Student: The target is a Ricin B lectin domain-containing protein from Rhizobiaceae.

Target sequence: MTGINKPIALCFAVVTGVGAAFAQDLPKDPVAIKNGASGLCLDISQESQAEGAGVVQSECKDGDSRLWRIEQTDNGYRIVNKNSSLCLDVRGGSRANGTPAIQASCNDTADQLWRIASSGSGNSLANVKSNLCLNVPNSVRRPGIAIVQWPCRTSAGQSWGW

Starting minibinder: MFSFAEFAKKHPKEAAIVIELYKKYPKDFFDPEGKQLDIDGLIEKHDDELTDEQKSALKEFAEAVFAAQE

Co-folded model of the target and the binder:
């Protein structure tokens, strides 16, 4: 039938389940993004909707500021805050270690795009512009800690789950 | 503000361990510029040399430093 010619190549990938499973594992609805060291949620300081507001970890309570849409693009993933509709970004588009993560108007520049890779029991989030990873400083478990970019490591503070 | 003396009062065994590790790896407690605490980097660099007790003490120290900044 029609599945023998054209879809065999697609069915090979789909039948094995490897390629299709990876693409189908992305959540369609906003999710909490939890840190591997603290178990806390990626959030926006004071639930702000403002451009440039800092990204923190906070207790995973009800509220849209701790929910994020993870959206695939051709050049990486954009990560959009449900509350503000702003994108996870790095202040000033900096490549420097320790630069704070912020929310900013979505523009798909490299500083708002992230690469996702397996890291421990979760995922690393590496910034496309800087090649640095989204990081809880020193893997501390306290709410309110500002999230920064930092050299990529296998530490639990750079492992994120959703 | 962080006080090592207060940390040592609350966590004397951990403080002794941190002192000995600082004597051994003083620059590794910080990023290359010496400005930001980098305990994760210290643990990663010396993973094969550090015991679980030493790693736990370093993590407790990092927690205390950040707790004092609130």
């Amino acid at each position: 039938m029609t599945g023998i010619n054209k879809p065999i190549a697609l069915c090979f990938a789909v039948v094995t389940g490897v390629g299709a499973a990876f693409a189908q594992d992305l959540p369609k609805d906003p999710v909490a993004i939890k840190n591997g060291a603290s178990g806390l949620c990626l959030d926006i300081s004071q639930e702000s909707q403002a451009e440039g507001a800092g990204v923190v970890q906070s207790e995973c309570k009800d509220g849209d500021s701790r929910l994020w849409r993870i959206e695939q693009t051709d050049n990486g993933y954009r990560i959009v805050n449900k509350n503000s509709s702003l994108c996870l970004d790095v202040r000033g588009g900096s490549r420097a270690n320790g630069t704070p993560a912020i929310q900013a108007s979505c523009n798909d520049t490299a500083d708002q795009l992230w690469r996702i890779a397996s890291s421990g029991s979760g995922n690393s989030l590496a910034n496309v512009k800087s090649n640095l990873c989204l990081n809880v400083p020193n893997s501390v478990r306290r709410p309110g800690i500002a999230i920064v970019q930092w050299p990529c490591r296998t530490s639990a503070g750079q492992s994120w789950g959703w | 503000m962080f006080s090592f003396a207060e940390f040592a009062k609350k966590h004397p065994k951990e403080a002794a361990i941190v002192i000995e590790l600082y004597k051994k790896y003083p620059k590794d407690f910080f990023d290359p510029e010496g400005k930001q605490l980098d305990i994760d980097g210290l643990i990663e660099k010396h993973d094969d040399e550090l015991t679980d007790e030493q790693k736990s003490a370093l993590k407790e120290f990092a927690e205390a430093v950040f707790a004092a900044q609130e």

All structures and effects on binding discussed here are predicted by computation, not measured.

What does D40H do to the binder?

Tutor: The mutant ranks far lower than the starting design, which remains our baseline. In the binder's third helix, D40 rests against target N138 and S155 and hydrogen-bonds to both the side chain and backbone of S139. With histidine, the model finds no reliable bound arrangement. The larger ring probably cannot reproduce the bonds of a compact carboxylate.

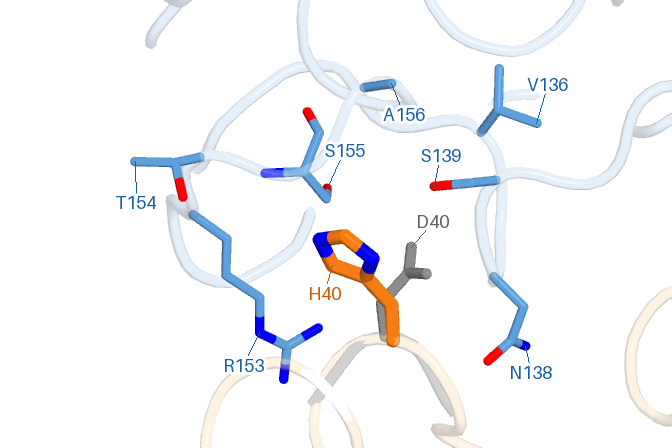
D40H overlaid on the baseline pose near target N138, S139 and S155, with the old side chain gray, the new one orange and target residues blue. Here and below, any dashes link polar atoms that lie close in one sampled model; the description keeps to bonds found in a majority of the models.

Student: What about E63K/E70L?

Tutor: Predicted binding is greatly reduced. Binder E63, in helix 4, forms a salt bridge with target R141, and the terminal E70 forms one with R142. The pair removes both acids and puts a positive charge near these arginines, which may explain why no convincing complex emerges. Neither mutation can be blamed alone.

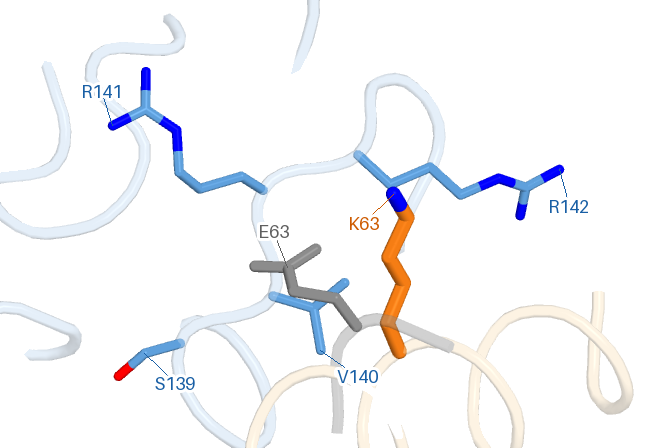
E63K beside target V140, R141 and R142.

Student: How does Q69L/E70Q fare?

Tutor: It ranks higher and becomes the baseline. Binder position 69, in helix 4, has no lasting contact before or after. Q70 trades the salt bridge for hydrogen bonds to target R142 and the backbone of P143, and also lies against I145. That broader fit is a plausible cause, although the two mutations are not separated.

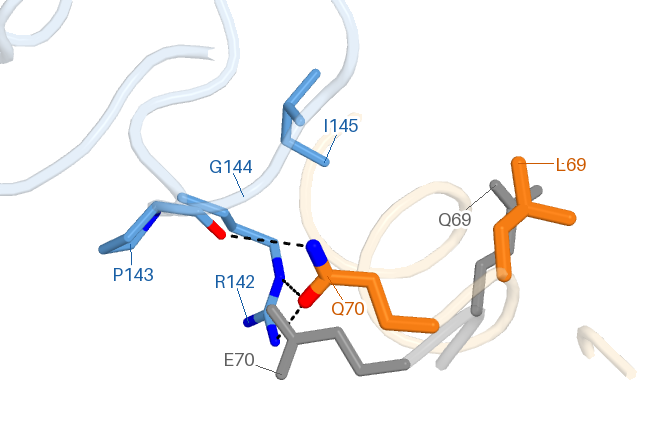
Q69L/E70Q with target R142, P143 and I145.

Student: And F66E, in helix 4?

Tutor: It scores above the baseline and is carried forward. The phenylalanine touches target P137, N138, V140 and I145. Glutamate stays against P137 and V140 and hydrogen-bonds to N138, while binder I39 and D40 gain contacts with that same asparagine. Its carbon stem seems to supply enough packing, with a polar tip that suits N138.

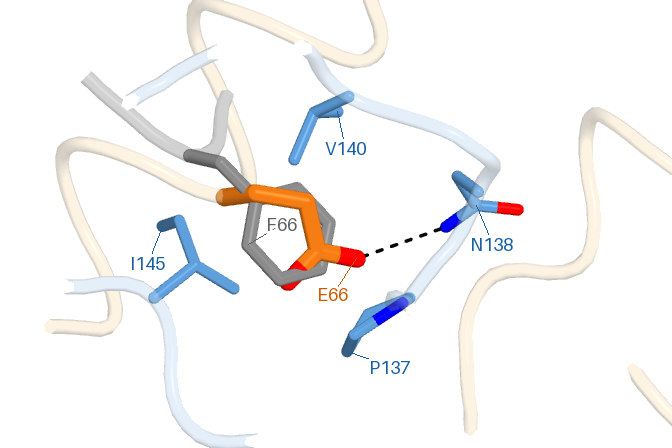
F66E among target P137, N138, V140 and I145.

Student: What happens with Q36K?

Tutor: By the model, this mutant is much less likely to bind. Q36, in the binder loop before helix 3, leans on target W150 and hydrogen-bonds to the backbone of N97. The lysine version cannot be placed with confidence. A positive charge may be unwelcome on this arginine-rich face of the target.

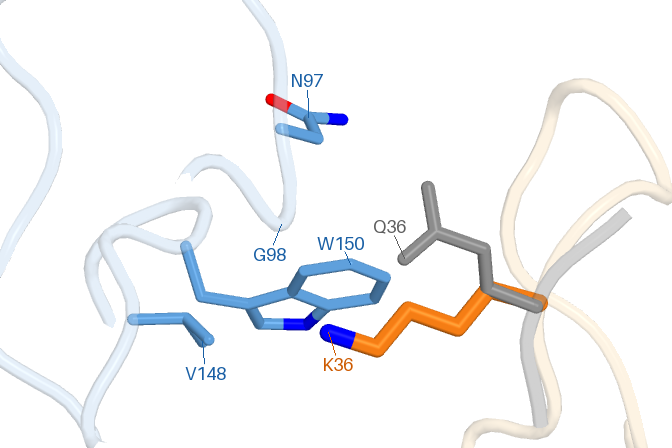
Q36K overlaid on the baseline pose near target N97, G98 and W150.

Student: What comes of E63P/Q70Y?

Tutor: It ranks far worse, with no dependable pose. In the current baseline, binder E63 touches target V140 and hydrogen-bonds to the R141 backbone, while Q70 rests on I145. Proline cannot make that bond and tends to disrupt helices, and tyrosine may be awkwardly large. Either could contribute.

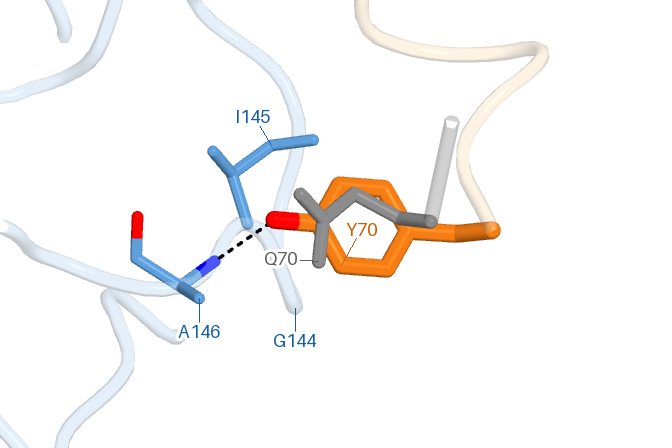
Q70Y next to target G144, I145 and A146.

Student: How about L37V/E63D?

Tutor: The pair scores below the baseline. Binder loop residue 37 keeps its backbone hydrogen bond to target N138. D63 forms a salt bridge with target R142 but gives up V140 and the R141 backbone, and binder I39 loses its packing against N138. This suggests that reach matters at 63 as well as charge, though valine may share the blame.

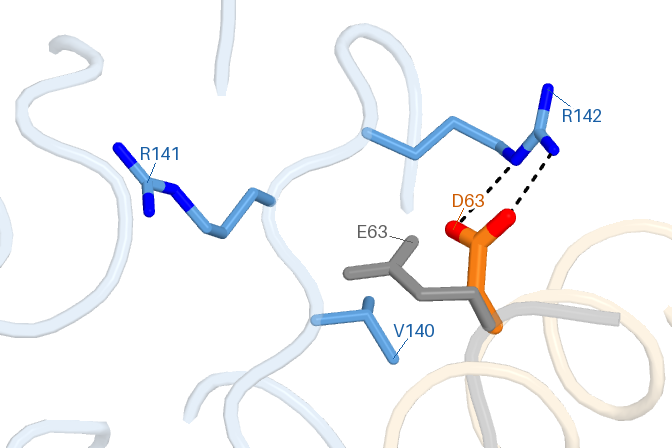
E63D alongside target V140, R141 and R142.

Student: What does E66L do?

Tutor: It ranks much lower. Leucine still meets target P137 and V140, but the hydrogen bond to N138 disappears and the binder shifts on the target. Hydrophobic contact alone appears to be a poor substitute for what glutamate offers here.

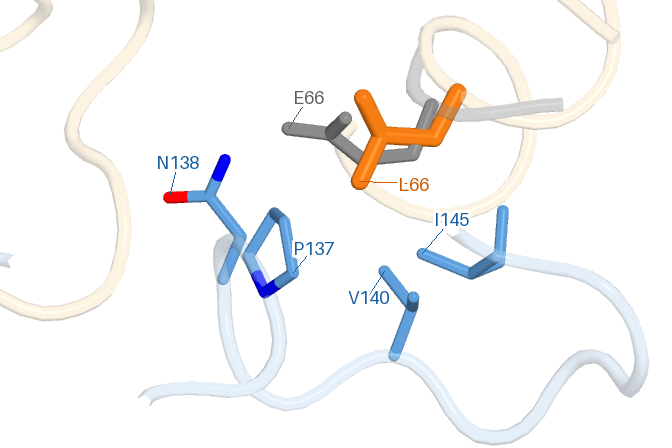
E66L with target P137, N138 and V140.

Student: And A62M/A68S?

Tutor: Predicted binding is sharply reduced, and the complex becomes uncertain. Both residues sit in binder helix 4, where A62 only grazes target N138 and V140 and A68 has no consistent partner. Methionine may crowd a space that suits alanine, while serine could make the helix less stable.

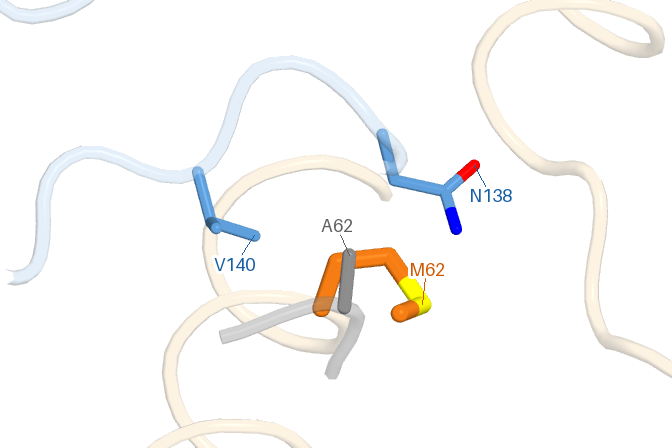
A62M facing target N138 and V140.

Student: Where does I39Y/D40S land?

Tutor: Far below the baseline in rank. These helix 3 residues both touch target N138 and make backbone hydrogen bonds with it, and binder D40 also bonds to target S139. The mutant has no well-defined bound position. Added bulk at 39, the missing carboxylate at 40, or both could upset this closely fitted patch.

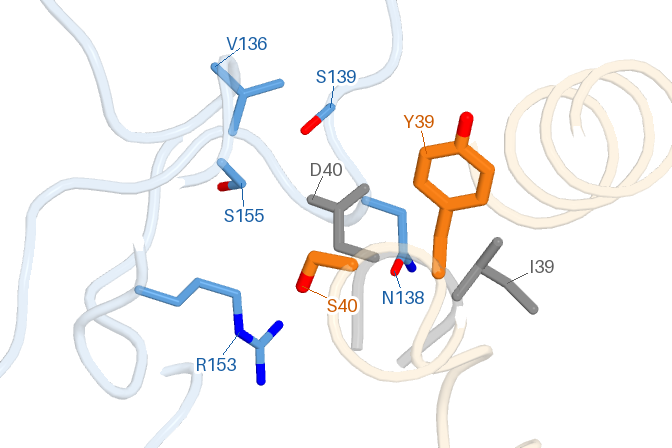
I39Y/D40S overlaid on the baseline pose near target N138, S139 and S155.

Student: What is the result for D38G/E66R?

Tutor: It is far less likely to bind, by the model, which settles on no trustworthy pose. Glycine removes the binder loop side chain that lies against target W150 and forms a salt bridge with R153. Arginine reverses the charge of the residue bonded to target N138. Losing both acids near a positive surface is probably costly, but their shares are unknown.

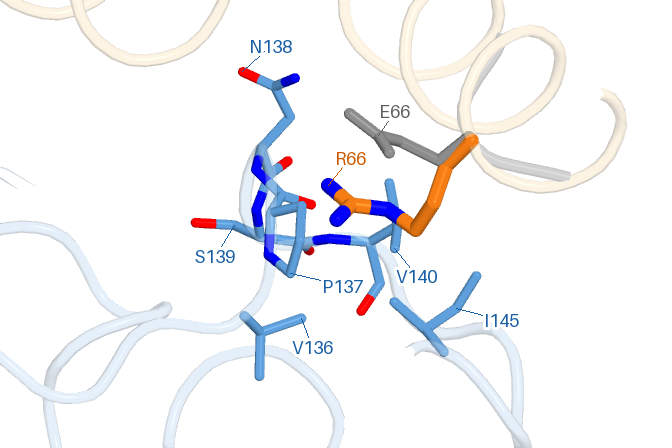
E66R overlaid on the baseline pose near target P137, N138, V140 and I145.

Student: What about E66Q?

Tutor: It ranks worse. Glutamine is nearly the same size as glutamate, yet it keeps only the contact with target V140, losing P137 and the hydrogen bond to N138. The comparison suggests that the charged carboxylate matters, beyond length and polarity.

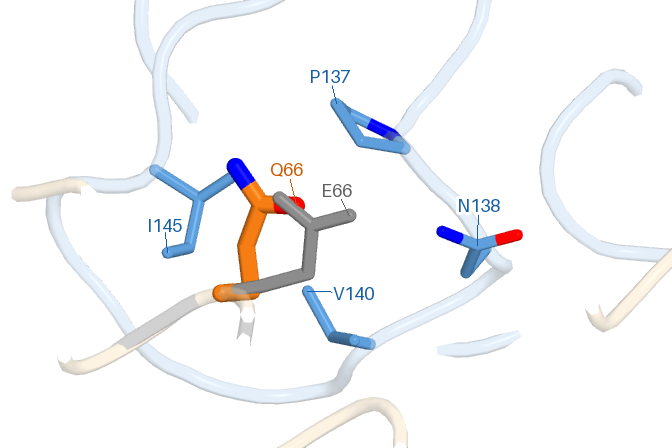
E66Q beside target P137, N138 and V140.

Student: How does I39N/Q70M compare?

Tutor: It scores far below the baseline. Binder N39 keeps the backbone hydrogen bond to target N138 but no longer nestles against it, and binder D40 loses its own backbone bond there. M70 touches target R142, G144 and I145, and new hydrogen bonds join binder D38 to target W150 and binder E44 to the target's T154 backbone. Those gains may be outweighed by the loosening around N138, though methionine's effect is not isolated.

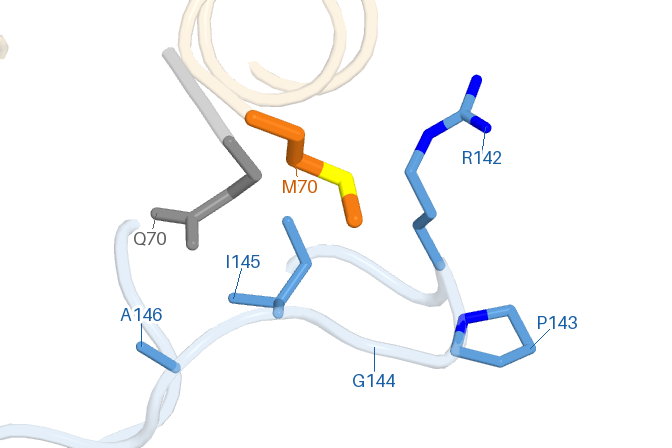
Q70M near target R142, G144 and I145.

Student: And I39Q by itself?

Tutor: Predicted binding is strongly reduced. Glutamine preserves both the packing and the backbone bond with target N138, so its own contacts do not explain the drop. Elsewhere, binder Q36 loses its bond to target N97, and binder D40 its backbone bond to N138. Isoleucine may help hold this stretch of the binder in shape.

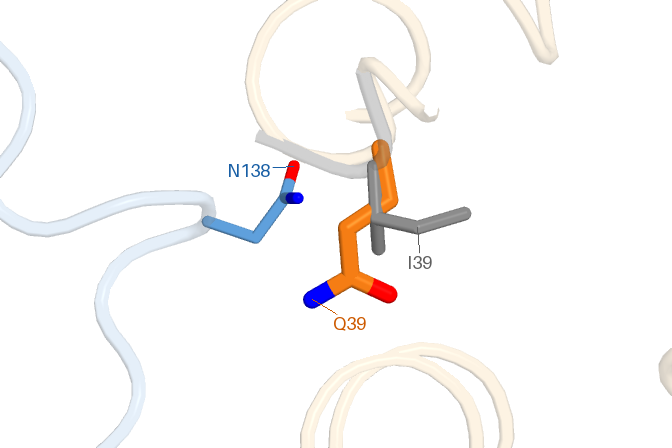
I39Q next to target N138.

Student: What happens with Q36Y?

Tutor: This mutant ranks better and is the new baseline. Tyrosine gives up the hydrogen bond to the target's N97 backbone and lies against G98 as well as W150. An aromatic ring plausibly suits the broad face of tryptophan and the open space beside glycine. Binder Q70 also picks up target G144, while binder I39 and E44 lose their packing against N138 and R153, respectively.

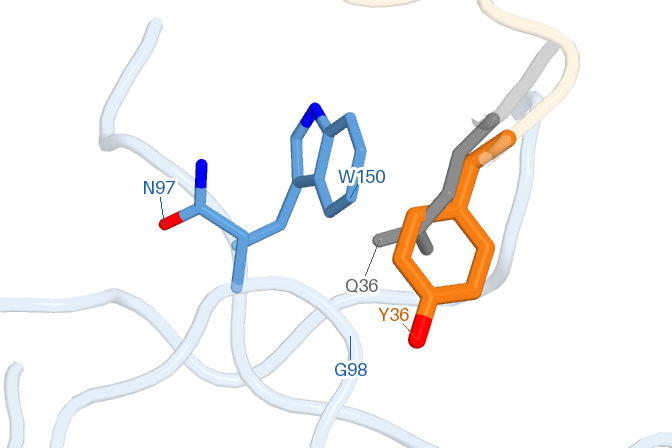
Q36Y with target N97, G98 and W150.

Student: What does L37F do next door?

Tutor: Predicted binding is essentially unchanged, so the baseline keeps leucine. The backbone hydrogen bond to target N138 persists, and binder I39 gains a contact with that residue as binder A62 loses one. Since position 37 engages the target through its main chain, another large hydrophobic side chain seems acceptable.

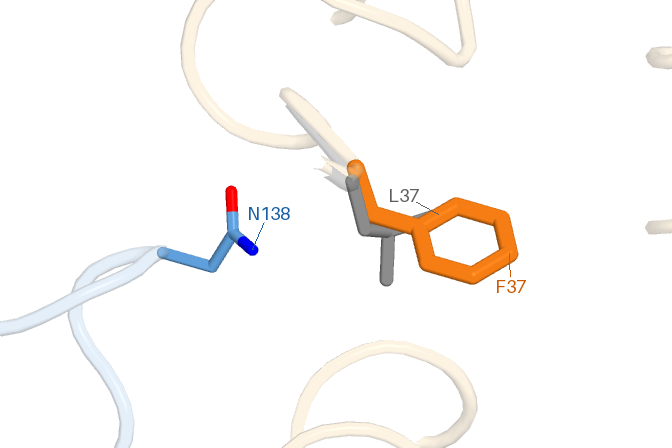
L37F beside target N138.

Student: How does K13E/Q70E turn out?

Tutor: It ranks lower. Binder position 13, in helix 2, has no stable target contact either way. In this baseline, Q70 hydrogen-bonds to the backbone of target P143 and sits against G144 and I145, whereas E70 merely brushes the latter two. As with Q69L/E70Q, the neutral amide looks preferable, perhaps because it can donate a hydrogen bond, but both comparisons include a second mutation.

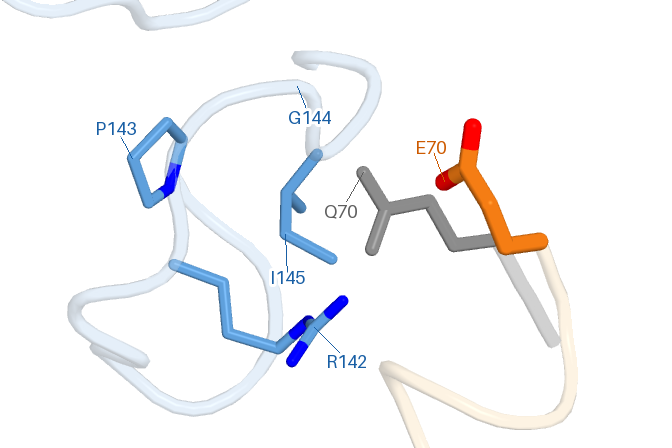
Q70E alongside target P143, G144 and I145.

Student: And L37K?

Tutor: The model makes it much less likely to bind and offers no clear docking arrangement. Leucine's only target contact is its backbone bond to N138, which lysine could make in principle, so the contacts leave this unexplained. Given that phenylalanine is tolerated, the binder loop may need hydrophobic support here, or the added positive charge may be unfavorable.

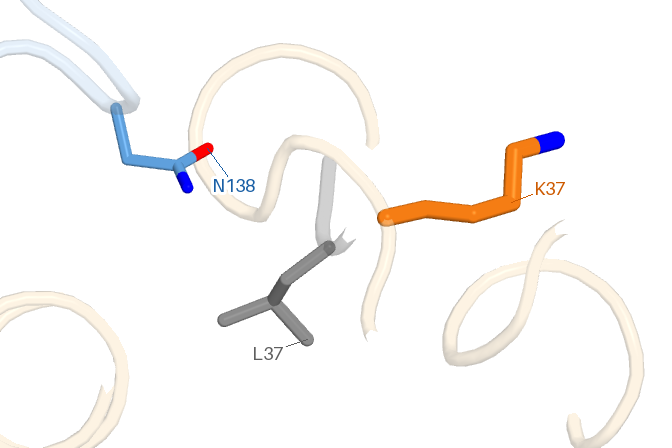
L37K overlaid on the baseline pose near target N138.

Student: What about Y36K/E66Y?

Tutor: It ranks far worse. Binder K36 still touches target W150 but loses G98. Y66 contacts target P137, N138, V140 and I145 and retains a hydrogen bond to N138. Elsewhere, binder E44 gains packing, while A62 and Q70 each lose some. Lysine at 36 also fares badly alone, so it may account for the drop, though the loss of the acid at 66 could contribute.

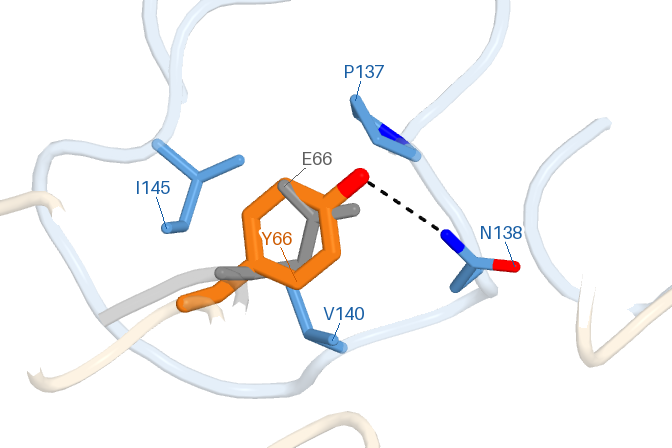
E66Y among target P137, N138, V140 and I145.

Student: Which design ranks highest overall?

Tutor: The one carrying Q36Y/F66E/Q69L/E70Q. It ranks far above the start, and its interface is predicted with confidence.

Its sequence: MFSFAEFAKKHPKEAAIVIELYKKYPKDFFDPEGKYLDIDGLIEKHDDELTDEQKSALKEFAEAVEAALQ

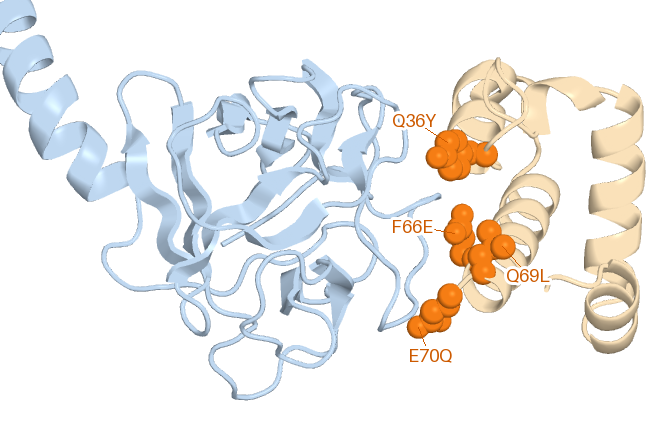
The whole final complex, with the target pale blue, the binder pale orange and the side chains that differ from the start as orange spheres.

Student: What does this target want from a binder?

Tutor: The predictions favor a close polar fit around target N138 and S139. Binder residues 37, 39 and 40 make backbone hydrogen bonds with N138, aspartate at 40 bonds to S139, and glutamate at 66 reaches N138 while lying against P137 and V140. Glutamate outranks phenylalanine, leucine and glutamine there. Leucine or phenylalanine at 37 and isoleucine at 39 are preferred, probably because they support the binder's local shape.

On one side of that center, the model favors tyrosine at binder position 36 against target G98 and W150. Binder D31 and D38 also touch that tryptophan, and D38 and E44 form salt bridges with target R153, although none of these three acids is varied alone. On the other side, it favors glutamate at binder position 63 to reach target V140 and the R141 backbone, a small residue at 62, and glutamine at 70 along target P143, G144 and I145. Those three preferences rest on paired mutations and are less certain.

The predictions argue against lysine at binder positions 36 and 37, polar amides at 39, and replacing the acids at 40 and 66. Every mutant that adds a lysine or arginine at this interface ranks far lower. Even so, a salt bridge to a target arginine does not guarantee a higher rank: acids appear to help most where their length also lets them make well-placed hydrogen bonds.